Biochemist: The target is bL21, a protein of the large ribosomal subunit, from Actinomycetota. The site spans several strands, adjoining loops and a short helix, and the binder is a 75-residue minibinder.

Target: MYAVIKTGGKQSRVAQGQQLEVELLGRDIGDEVSFTPLLLVDGDTVVAAPTDLAGASVSARVLGESKGVKVRGFTYKNKSNQRKHWGHRQHYSTIEITSISTGS

Starting binder: DIAEFKKLSRDEQIVATRMLIRKSIREIRMDTMNIIRMIRRGDSKEDVDQATFDLEVAIYRKIAMVVSQLRVINQ

Predicted starting complex, target first:
Amino acid sequence: MYAVIKTGGKQSRVAQGQQLEVELLGRDIGDEVSFTPLLLVDGDTVVAAPTDLAGASVSARVLGESKGVKVRGFTYKNKSNQRKHWGHRQHYSTIEITSISTGS
Amino acid sequence: DIAEFKKLSRDEQIVATRMLIRKSIREIRMDTMNIIRMIRRGDSKEDVDQATFDLEVAIYRKIAMVVSQLRVINQ
């Protein structure tokens, strides 16, 4: 069985026990967060109607933060080898899916 | 939403469901064309795969809404 959740504008397929990086949540390690799934898939059974999903939840625990790849905000120019560095990192929360509930 | 749908007359329910089907087809067609544009402009495989997955999810949800409306009409 898997669920689809939307975090930070991205849809992700998740299963119980899976770890994933999401946009920074601002939560402490060990905090529990929950999501209402957009879709539940269990073998050939698909639950997608909003009324059927309203009682469903995906629970996750925050494992920590991680830093992504630094993003540079400039390019080399042909006529001049002048380089200008910007360094910033996107911060992510790492979460573990602890349960997927169908709401029944 | 389904609760509001149930308050409609049967004739209104039939019209609303037909309109939902037509709207859903247009949106799927538009999303498909967006993916084709992403491929033509050379977007990454990762971005194209994500958009394809997003379309798959949208199709399941649109079908589910149509089916739940049809079940109300048929009962």
């Amino acid at each position: 069985m898997y669920a689809v959740i939307k975090t930070g504008g991205k849809q992700s397929r998740v299963a119980q026990g899976q770890q994933l990086e999401v946009e920074l949540l601002g939560r402490d390690i060990g905090d529990e967060v929950s999501f209402t799934p957009l879709l539940l898939v269990d073998g050939d059974t698909v639950v997608a109607a909003p009324t059927d999903l309203a009682g469903a939840s995906v629970s996750a625990r925050v494992l920590g933060e991680s830093k992504g790849v630094k993003v540079r905000g400039f390019t080399y120019k042909n006529k001049s080898n002048q380089r200008k560095h910007w360094g910033h990192r996107q911060h992510y929360s790492t979460i573990e899916i602890t349960s997927i509930s169908t709401g029944s | 939403d389904i609760a509001e749908f149930k308050k409609l007359s049967r004739d209104e329910q039939i019209v609303a469901t037909r309109m939902l089907i037509r709207k859903s087809i247009r949106e799927i067609r538009m999303d498909t064309m967006n993916i084709i544009r992403m491929i033509r402009r050379g977007d990454s495989k990762e971005d194209v795969d994500q958009a394809t997955f997003d379309l798959e999810v949208a199709i399941y949800r649109k079908i589910a809404m149509v089916v739940s409306q049809l079940r109300v009409i048929n009962q």

How do they meet?

Structural biologist: Every structure and outcome here is computed, and none is measured in an assay. The binder's third helix lies across the site, from target Lys10, Gln11 and Arg13, over hydrophobic Val4, Leu38 and Leu39, to Ala49 and Pro50. In the binder's first helix, Ile2 touches target Thr51.

Biochemist: The first round changes binder valine 57 to lysine, arginine 61 to phenylalanine and methionine 65 to leucine. What happens?

Structural biologist: It ranks far below the start, which remains the running best. Originally, Val57 rests on target Val4 and Gln11, Arg61 hydrogen-bonds to the target's Leu38 backbone, and Met65 covers target Pro50. The variant has no reliable placement. A buried charge or a lost hydrogen bond could be responsible.

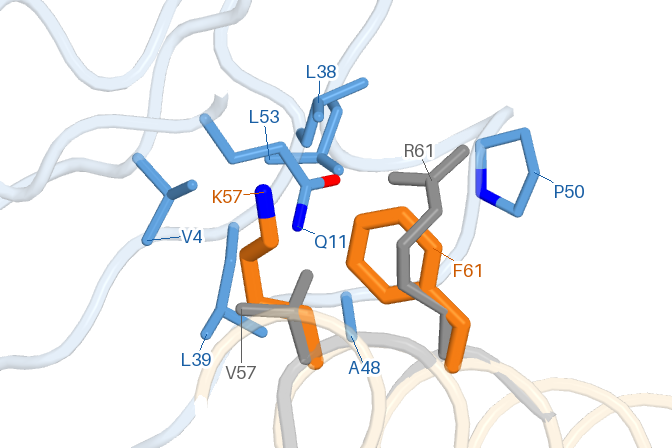
Valine 57 to lysine and arginine 61 to phenylalanine, overlaid on the earlier pose near target Val4 and Leu38, with old side chains gray, new ones orange and target residues blue. Only one of the repeated predictions is pictured each time, with dashes for its possible hydrogen bonds; only those that persist from model to model count as bonds in the text.

Biochemist: What about isoleucine 2 to alanine with aspartate 54 to phenylalanine?

Structural biologist: That scores below the start, and its pose is uncertain. Phenylalanine cannot reproduce Asp54's hydrogen bond to target Gln11, and alanine may fall short of target Thr51.

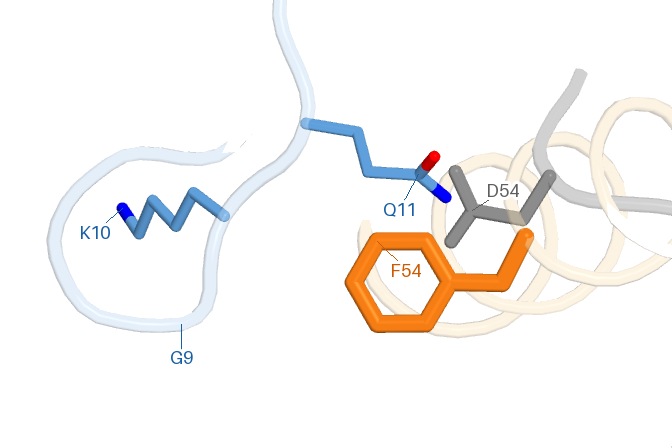
Aspartate 54 to phenylalanine, beside target Gly9, Lys10 and Gln11.

Biochemist: And isoleucine 2 to serine, phenylalanine 53 to histidine and tyrosine 60 to asparagine?

Structural biologist: Binding is predicted to weaken greatly, with no convincing pose. Phe53 normally covers target Val4 and Gln11 through Arg13, while Tyr60 lies against target Leu39 and Val46. Smaller, more polar replacements probably sacrifice hydrophobic packing.

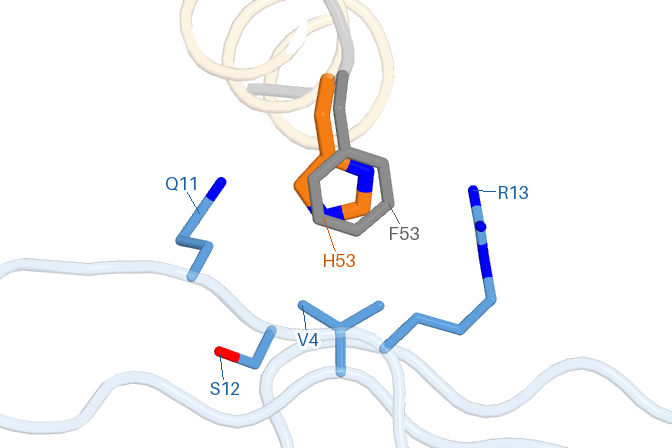
Phenylalanine 53 to histidine, overlaid on the earlier pose near target Val4, Gln11 and Arg13.

Biochemist: Isoleucine 2 to leucine, valine 57 to threonine and alanine 64 to phenylalanine?

Structural biologist: This ranks far lower and cannot be placed reliably. Threonine would bring a hydroxyl near target Val4, and phenylalanine might crowd target Ala48 and Ala49, where Ala64 sits. The effects cannot be separated.

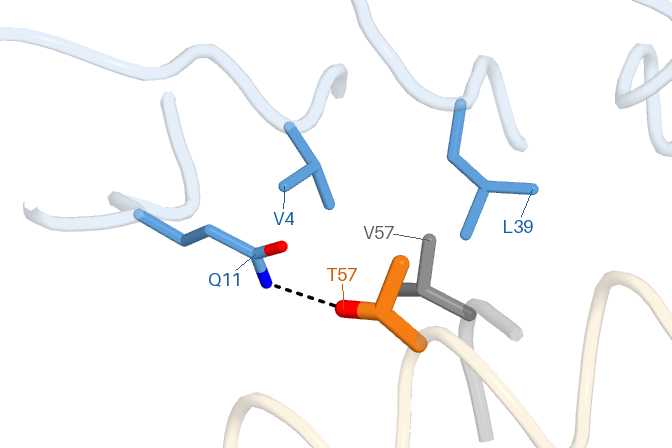
Valine 57 to threonine, near target Val4, Gln11 and Leu39.

Biochemist: How about phenylalanine 53 to leucine with aspartate 54 to glutamate?

Structural biologist: The pair is predicted to strengthen binding and gives a new running best. Leu53 keeps contact with target Gln11 and Ser12, and Glu54 lies against Gln11 in place of the hydrogen bond. Binder Glu56 gains a salt bridge to target Arg13 and Arg61 reaches target Ala48, though Ile2 leaves target Thr51. Either mutation could account for the gain.

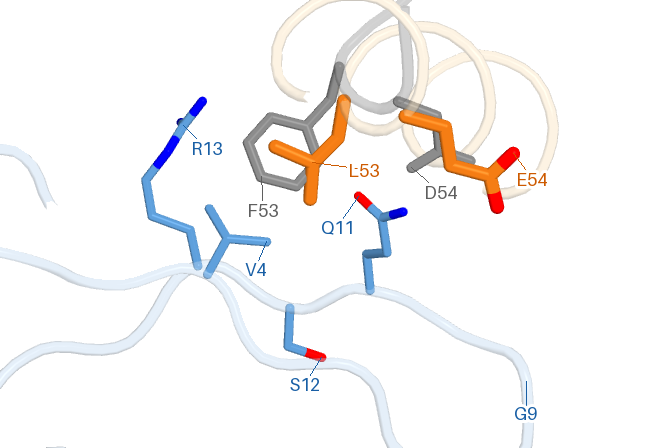
Phenylalanine 53 to leucine and aspartate 54 to glutamate, beside target Gln11, Ser12 and Arg13.

Biochemist: On that design, what does alanine 64 to phenylalanine do alone?

Structural biologist: It scores far below the running best. The ring touches target Ala49 but loses Ala48, although Leu53 gains target Val4. The helix probably passes too close to this target loop to accommodate bulk.

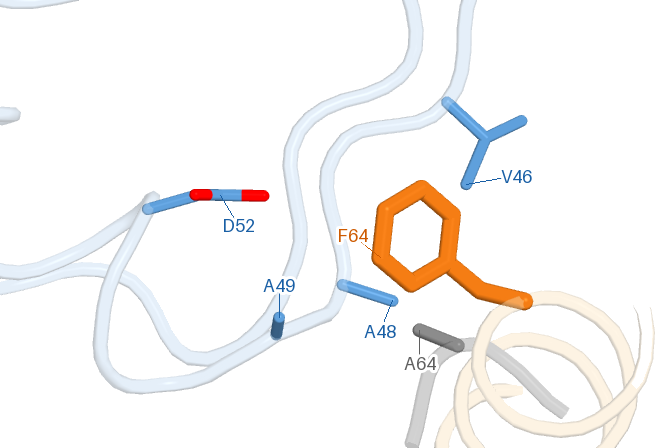
Alanine 64 to phenylalanine, near target Ala48 and Ala49.

Biochemist: And alanine 64 to tyrosine?

Structural biologist: It too is predicted to bind much more weakly. The contacts shift just as with phenylalanine, suggesting that ring size is the trouble.

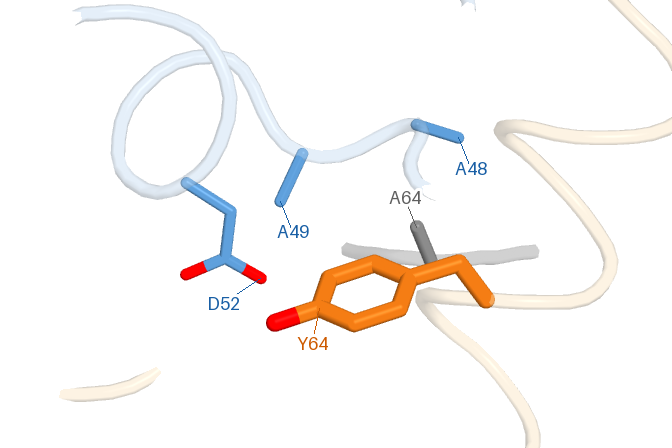
Alanine 64 to tyrosine, near target Ala48, Ala49 and Asp52.

Biochemist: Valine 57 to phenylalanine?

Structural biologist: That ranks far lower, without a dependable pose. In the running best, Val57 nestles against target Val4 and Leu39, where an aromatic ring presumably does not fit.

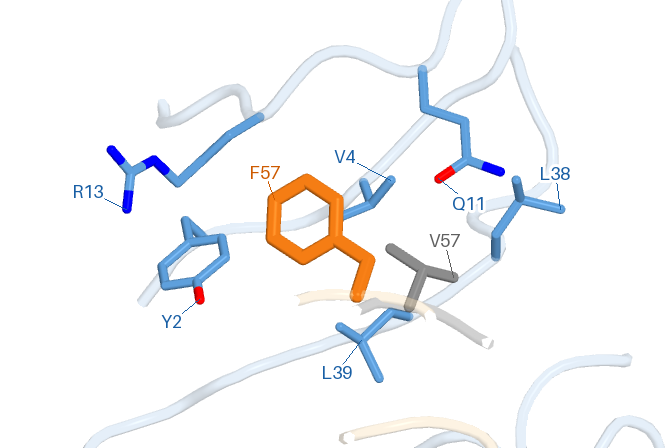
Valine 57 to phenylalanine, among target Val4, Leu38 and Leu39.

Biochemist: What of isoleucine 2 to leucine with serine 68 to aspartate?

Structural biologist: The ranking is essentially unchanged, so neither is kept. Position 2 has no lasting target contact either way. Ser68 grazes target Ala49, and Asp68 only brushes Ala49 and Thr51. Leu53 picks up target Arg13, to no evident benefit.

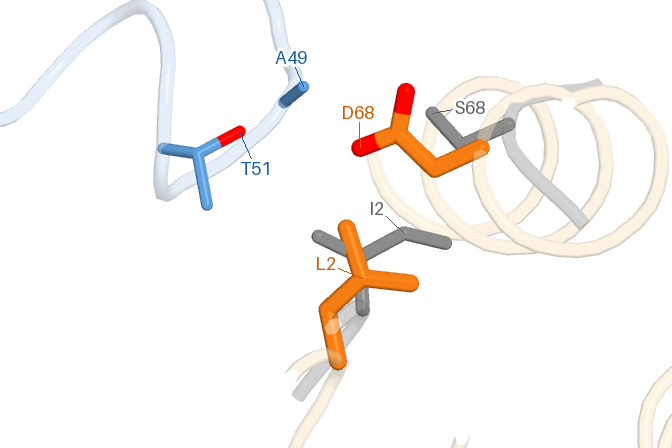
Serine 68 to aspartate and isoleucine 2 to leucine, with target Ala49 and Thr51.

Biochemist: What if we revert leucine 53 to phenylalanine?

Structural biologist: It scores about level, and Leu53 stays. The ring regains target Val4 and Arg13, and Glu54 hydrogen-bonds to the target's Gln11 backbone, but Glu56's salt bridge and Arg61's contact with target Ala48 disappear. The tie suggests that Glu54 supplies the earlier gain.

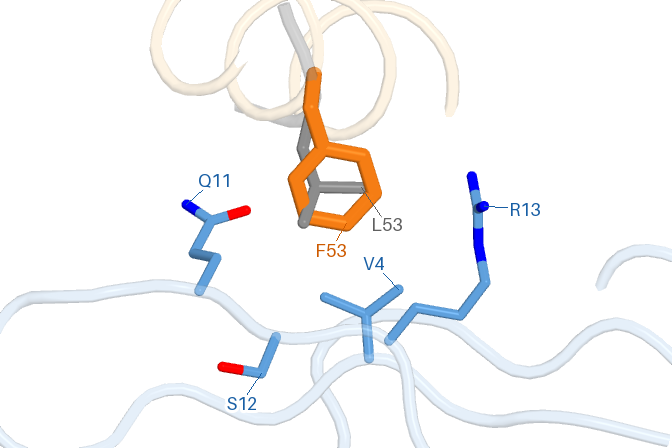
Leucine 53 to phenylalanine, beside target Val4, Gln11, Ser12 and Arg13.

Biochemist: Next, aspartate 1 to serine, tyrosine 60 to tryptophan and alanine 64 to glycine?

Structural biologist: This design is predicted to bind more tightly and becomes the running best. Trp60 covers target Leu39 and Val46, as tyrosine does, while Gly64 only skims target Ala49. Position 1 makes no stable contact, and Ile2 returns to target Thr51. A broader ring and more clearance at the loop might help, but no mutation is isolated.

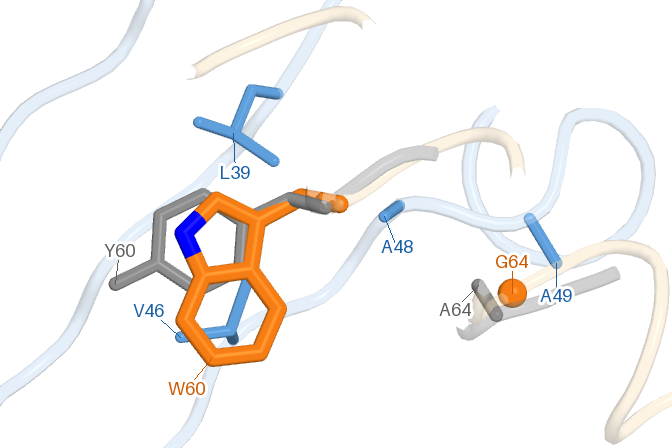
Tyrosine 60 to tryptophan and alanine 64 to glycine, near target Leu39, Val46 and Ala49.

Biochemist: Then leucine 53 to tyrosine with glutamate 54 to glutamine?

Structural biologist: The pair ranks far lower, and its placement is unclear. Both original residues lean on target Gln11. Since phenylalanine is tolerated at 53, tyrosine's hydroxyl or the lost charge at 54 seems likelier to matter than the ring.

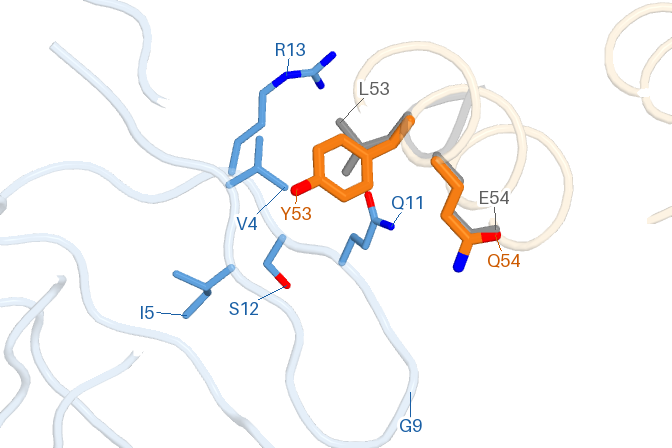
Leucine 53 to tyrosine and glutamate 54 to glutamine, overlaid on the earlier pose near target Val4 and Gln11.

Biochemist: Glutamate 54 to aspartate, tryptophan 60 to tyrosine and methionine 65 to arginine?

Structural biologist: Together they are predicted to weaken binding sharply, leaving no trustworthy pose. The reversions alter contacts with target Gln11, Leu39 and Val46, and charged arginine may suit target Pro50 poorly compared with nonpolar methionine.

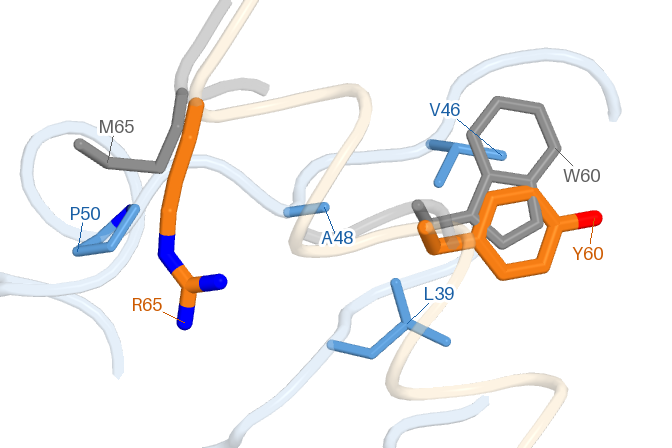
Tryptophan 60 to tyrosine and methionine 65 to arginine, near target Leu39, Val46 and Pro50.

Biochemist: How do glutamate 46 to glutamine, leucine 53 to lysine and arginine 71 to glutamate fare?

Structural biologist: They score far below the running best, with the pose unresolved. Glu46 and Arg71 normally form salt bridges to target Lys10 and Asp52, respectively. The mutations remove those pairings and could set like charges together, Lys53 by target Arg13 and Glu71 by target Asp52.

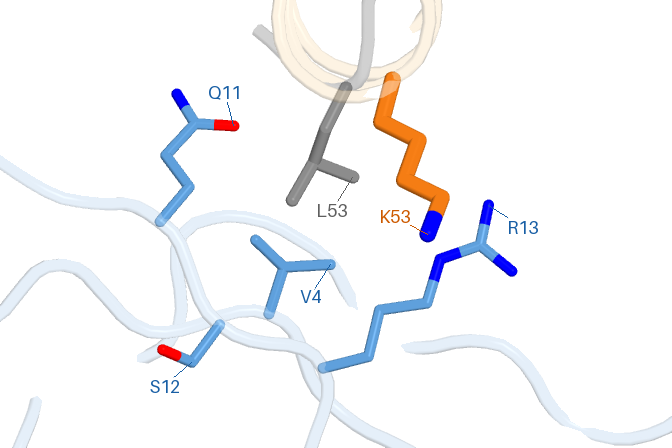
Leucine 53 to lysine, beside target Val4, Gln11 and Arg13.

Biochemist: And leucine 53 to phenylalanine with glutamate 54 to aspartate?

Structural biologist: That ranks lower. Phe53 adds target Val4 and Asp54 hydrogen-bonds to target Gln11, but Val57 trades target Leu38 and Leu39 for Gln11, and Glu46 loses its salt bridge. With phenylalanine alone neutral earlier, the shorter acid is the likelier cause.

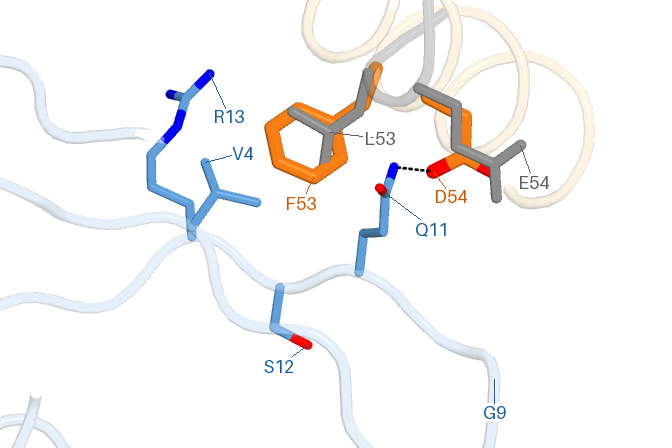
Leucine 53 to phenylalanine and glutamate 54 to aspartate, near target Val4, Gln11 and Arg13.

Biochemist: What about serine 68 to aspartate by itself?

Structural biologist: It scores above the running best and takes its place. Where serine only grazes the target, Asp68 settles against target Thr51 and hydrogen-bonds to its backbone and side chain. A carboxylate suits the exposed amides at the start of a helix, which may outweigh Ile2 leaving Thr51 and binder Glu46 and Gln50 leaving target Lys10. The earlier neutral round has different residues at 1, 2, 60 and 64, so context apparently matters.

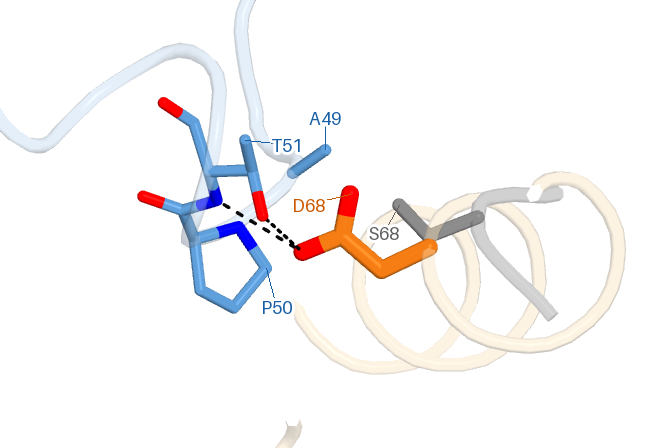
Serine 68 to aspartate, beside target Ala49, Pro50 and Thr51.

Biochemist: Arginine 61 to lysine, aspartate 68 to asparagine and arginine 71 to glutamate?

Structural biologist: The variant is predicted to bind far more weakly. Lys61 hydrogen-bonds to the target backbone at Leu38 and now Ala48, but Asn68 loses target Thr51, Glu71 loses target Asp52, and Met65 leaves target Pro50. Renewed contacts with target Lys10 and Val4 apparently cannot compensate.

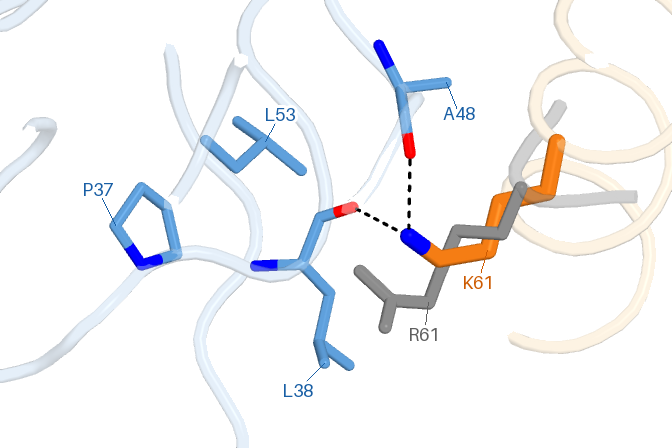
Arginine 61 to lysine, near target Pro37, Leu38 and Ala48.

Biochemist: Aspartate 68 to glutamine with arginine 71 to leucine?

Structural biologist: This ranks far lower too. Gln68 still hydrogen-bonds to target Thr51 but loses the backbone bond and packing, while Leu71 cannot pair with target Asp52. Charge at this end of the helix seems important.

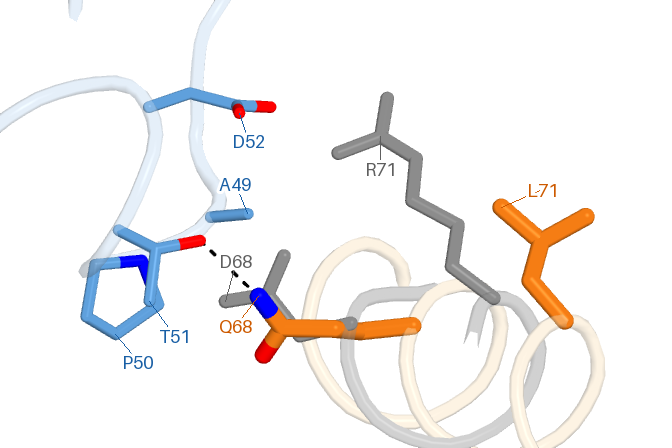
Aspartate 68 to glutamine and arginine 71 to leucine, near target Thr51 and Asp52.

Biochemist: And glutamine 50 to tyrosine, arginine 61 to isoleucine and arginine 71 to methionine?

Structural biologist: Predicted binding weakens greatly, and no reliable pose emerges. Gln50 and Arg61 normally hydrogen-bond to the target backbone at Gln11 and Leu38, and Arg71 pairs with target Asp52. More hydrophobic replacements probably forfeit these anchors.

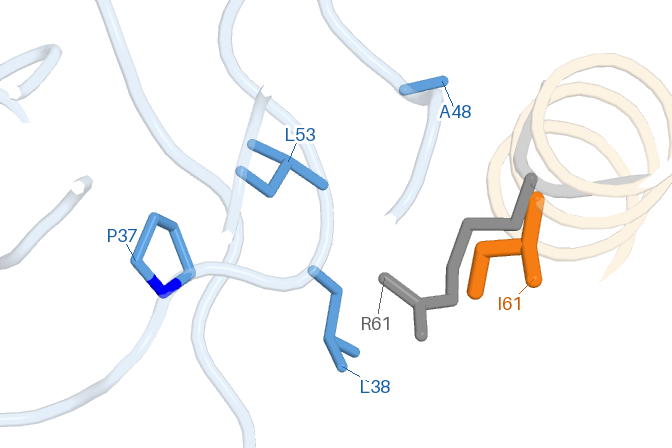
Arginine 61 to isoleucine, near target Pro37, Leu38 and Ala48.

Biochemist: Which design is best overall?

Structural biologist: The one carrying Ser1, Leu53, Glu54, Trp60, Gly64 and Asp68. It ranks far above the start, with a confidently predicted interface.

Final binder: SIAEFKKLSRDEQIVATRMLIRKSIREIRMDTMNIIRMIRRGDSKEDVDQATLELEVAIWRKIGMVVDQLRVINQ

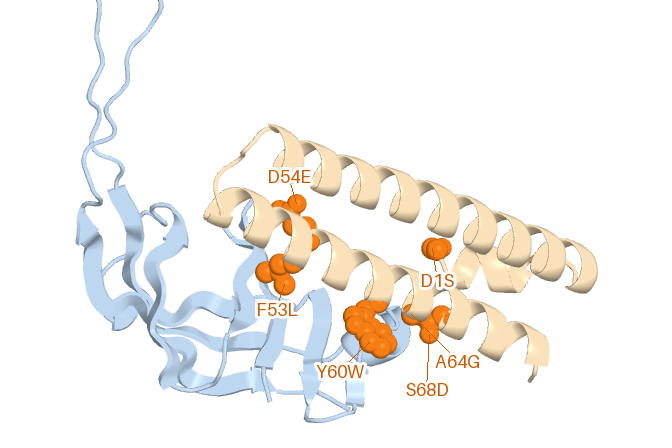
The final complex, with the target pale blue, the binder pale orange and side chains that differ from the start as orange spheres.

Biochemist: So what does this target want from a binder?

Structural biologist: The predictions favor a helix with a hydrophobic center: leucine or phenylalanine at 53 against target Gln11 through Arg13, compact Val57 on target Val4, Trp60 over target Leu39 and Val46, and Met65 on target Pro50. Position 64 does best small, as glycine or alanine.

Around that center, they favor matched polar groups: Gln50 and Glu54 at target Gln11, Glu56 opposite target Arg13, Arg61 at the target's Leu38 backbone, Asp68 at target Thr51 and Arg71 opposite target Asp52. They most clearly disfavor aromatic rings at 57 and 64. From combined mutations, and so less certainly, they also argue against positive charges at 53, 57 or 65, and against removing the charged anchors at 61, 68 and 71.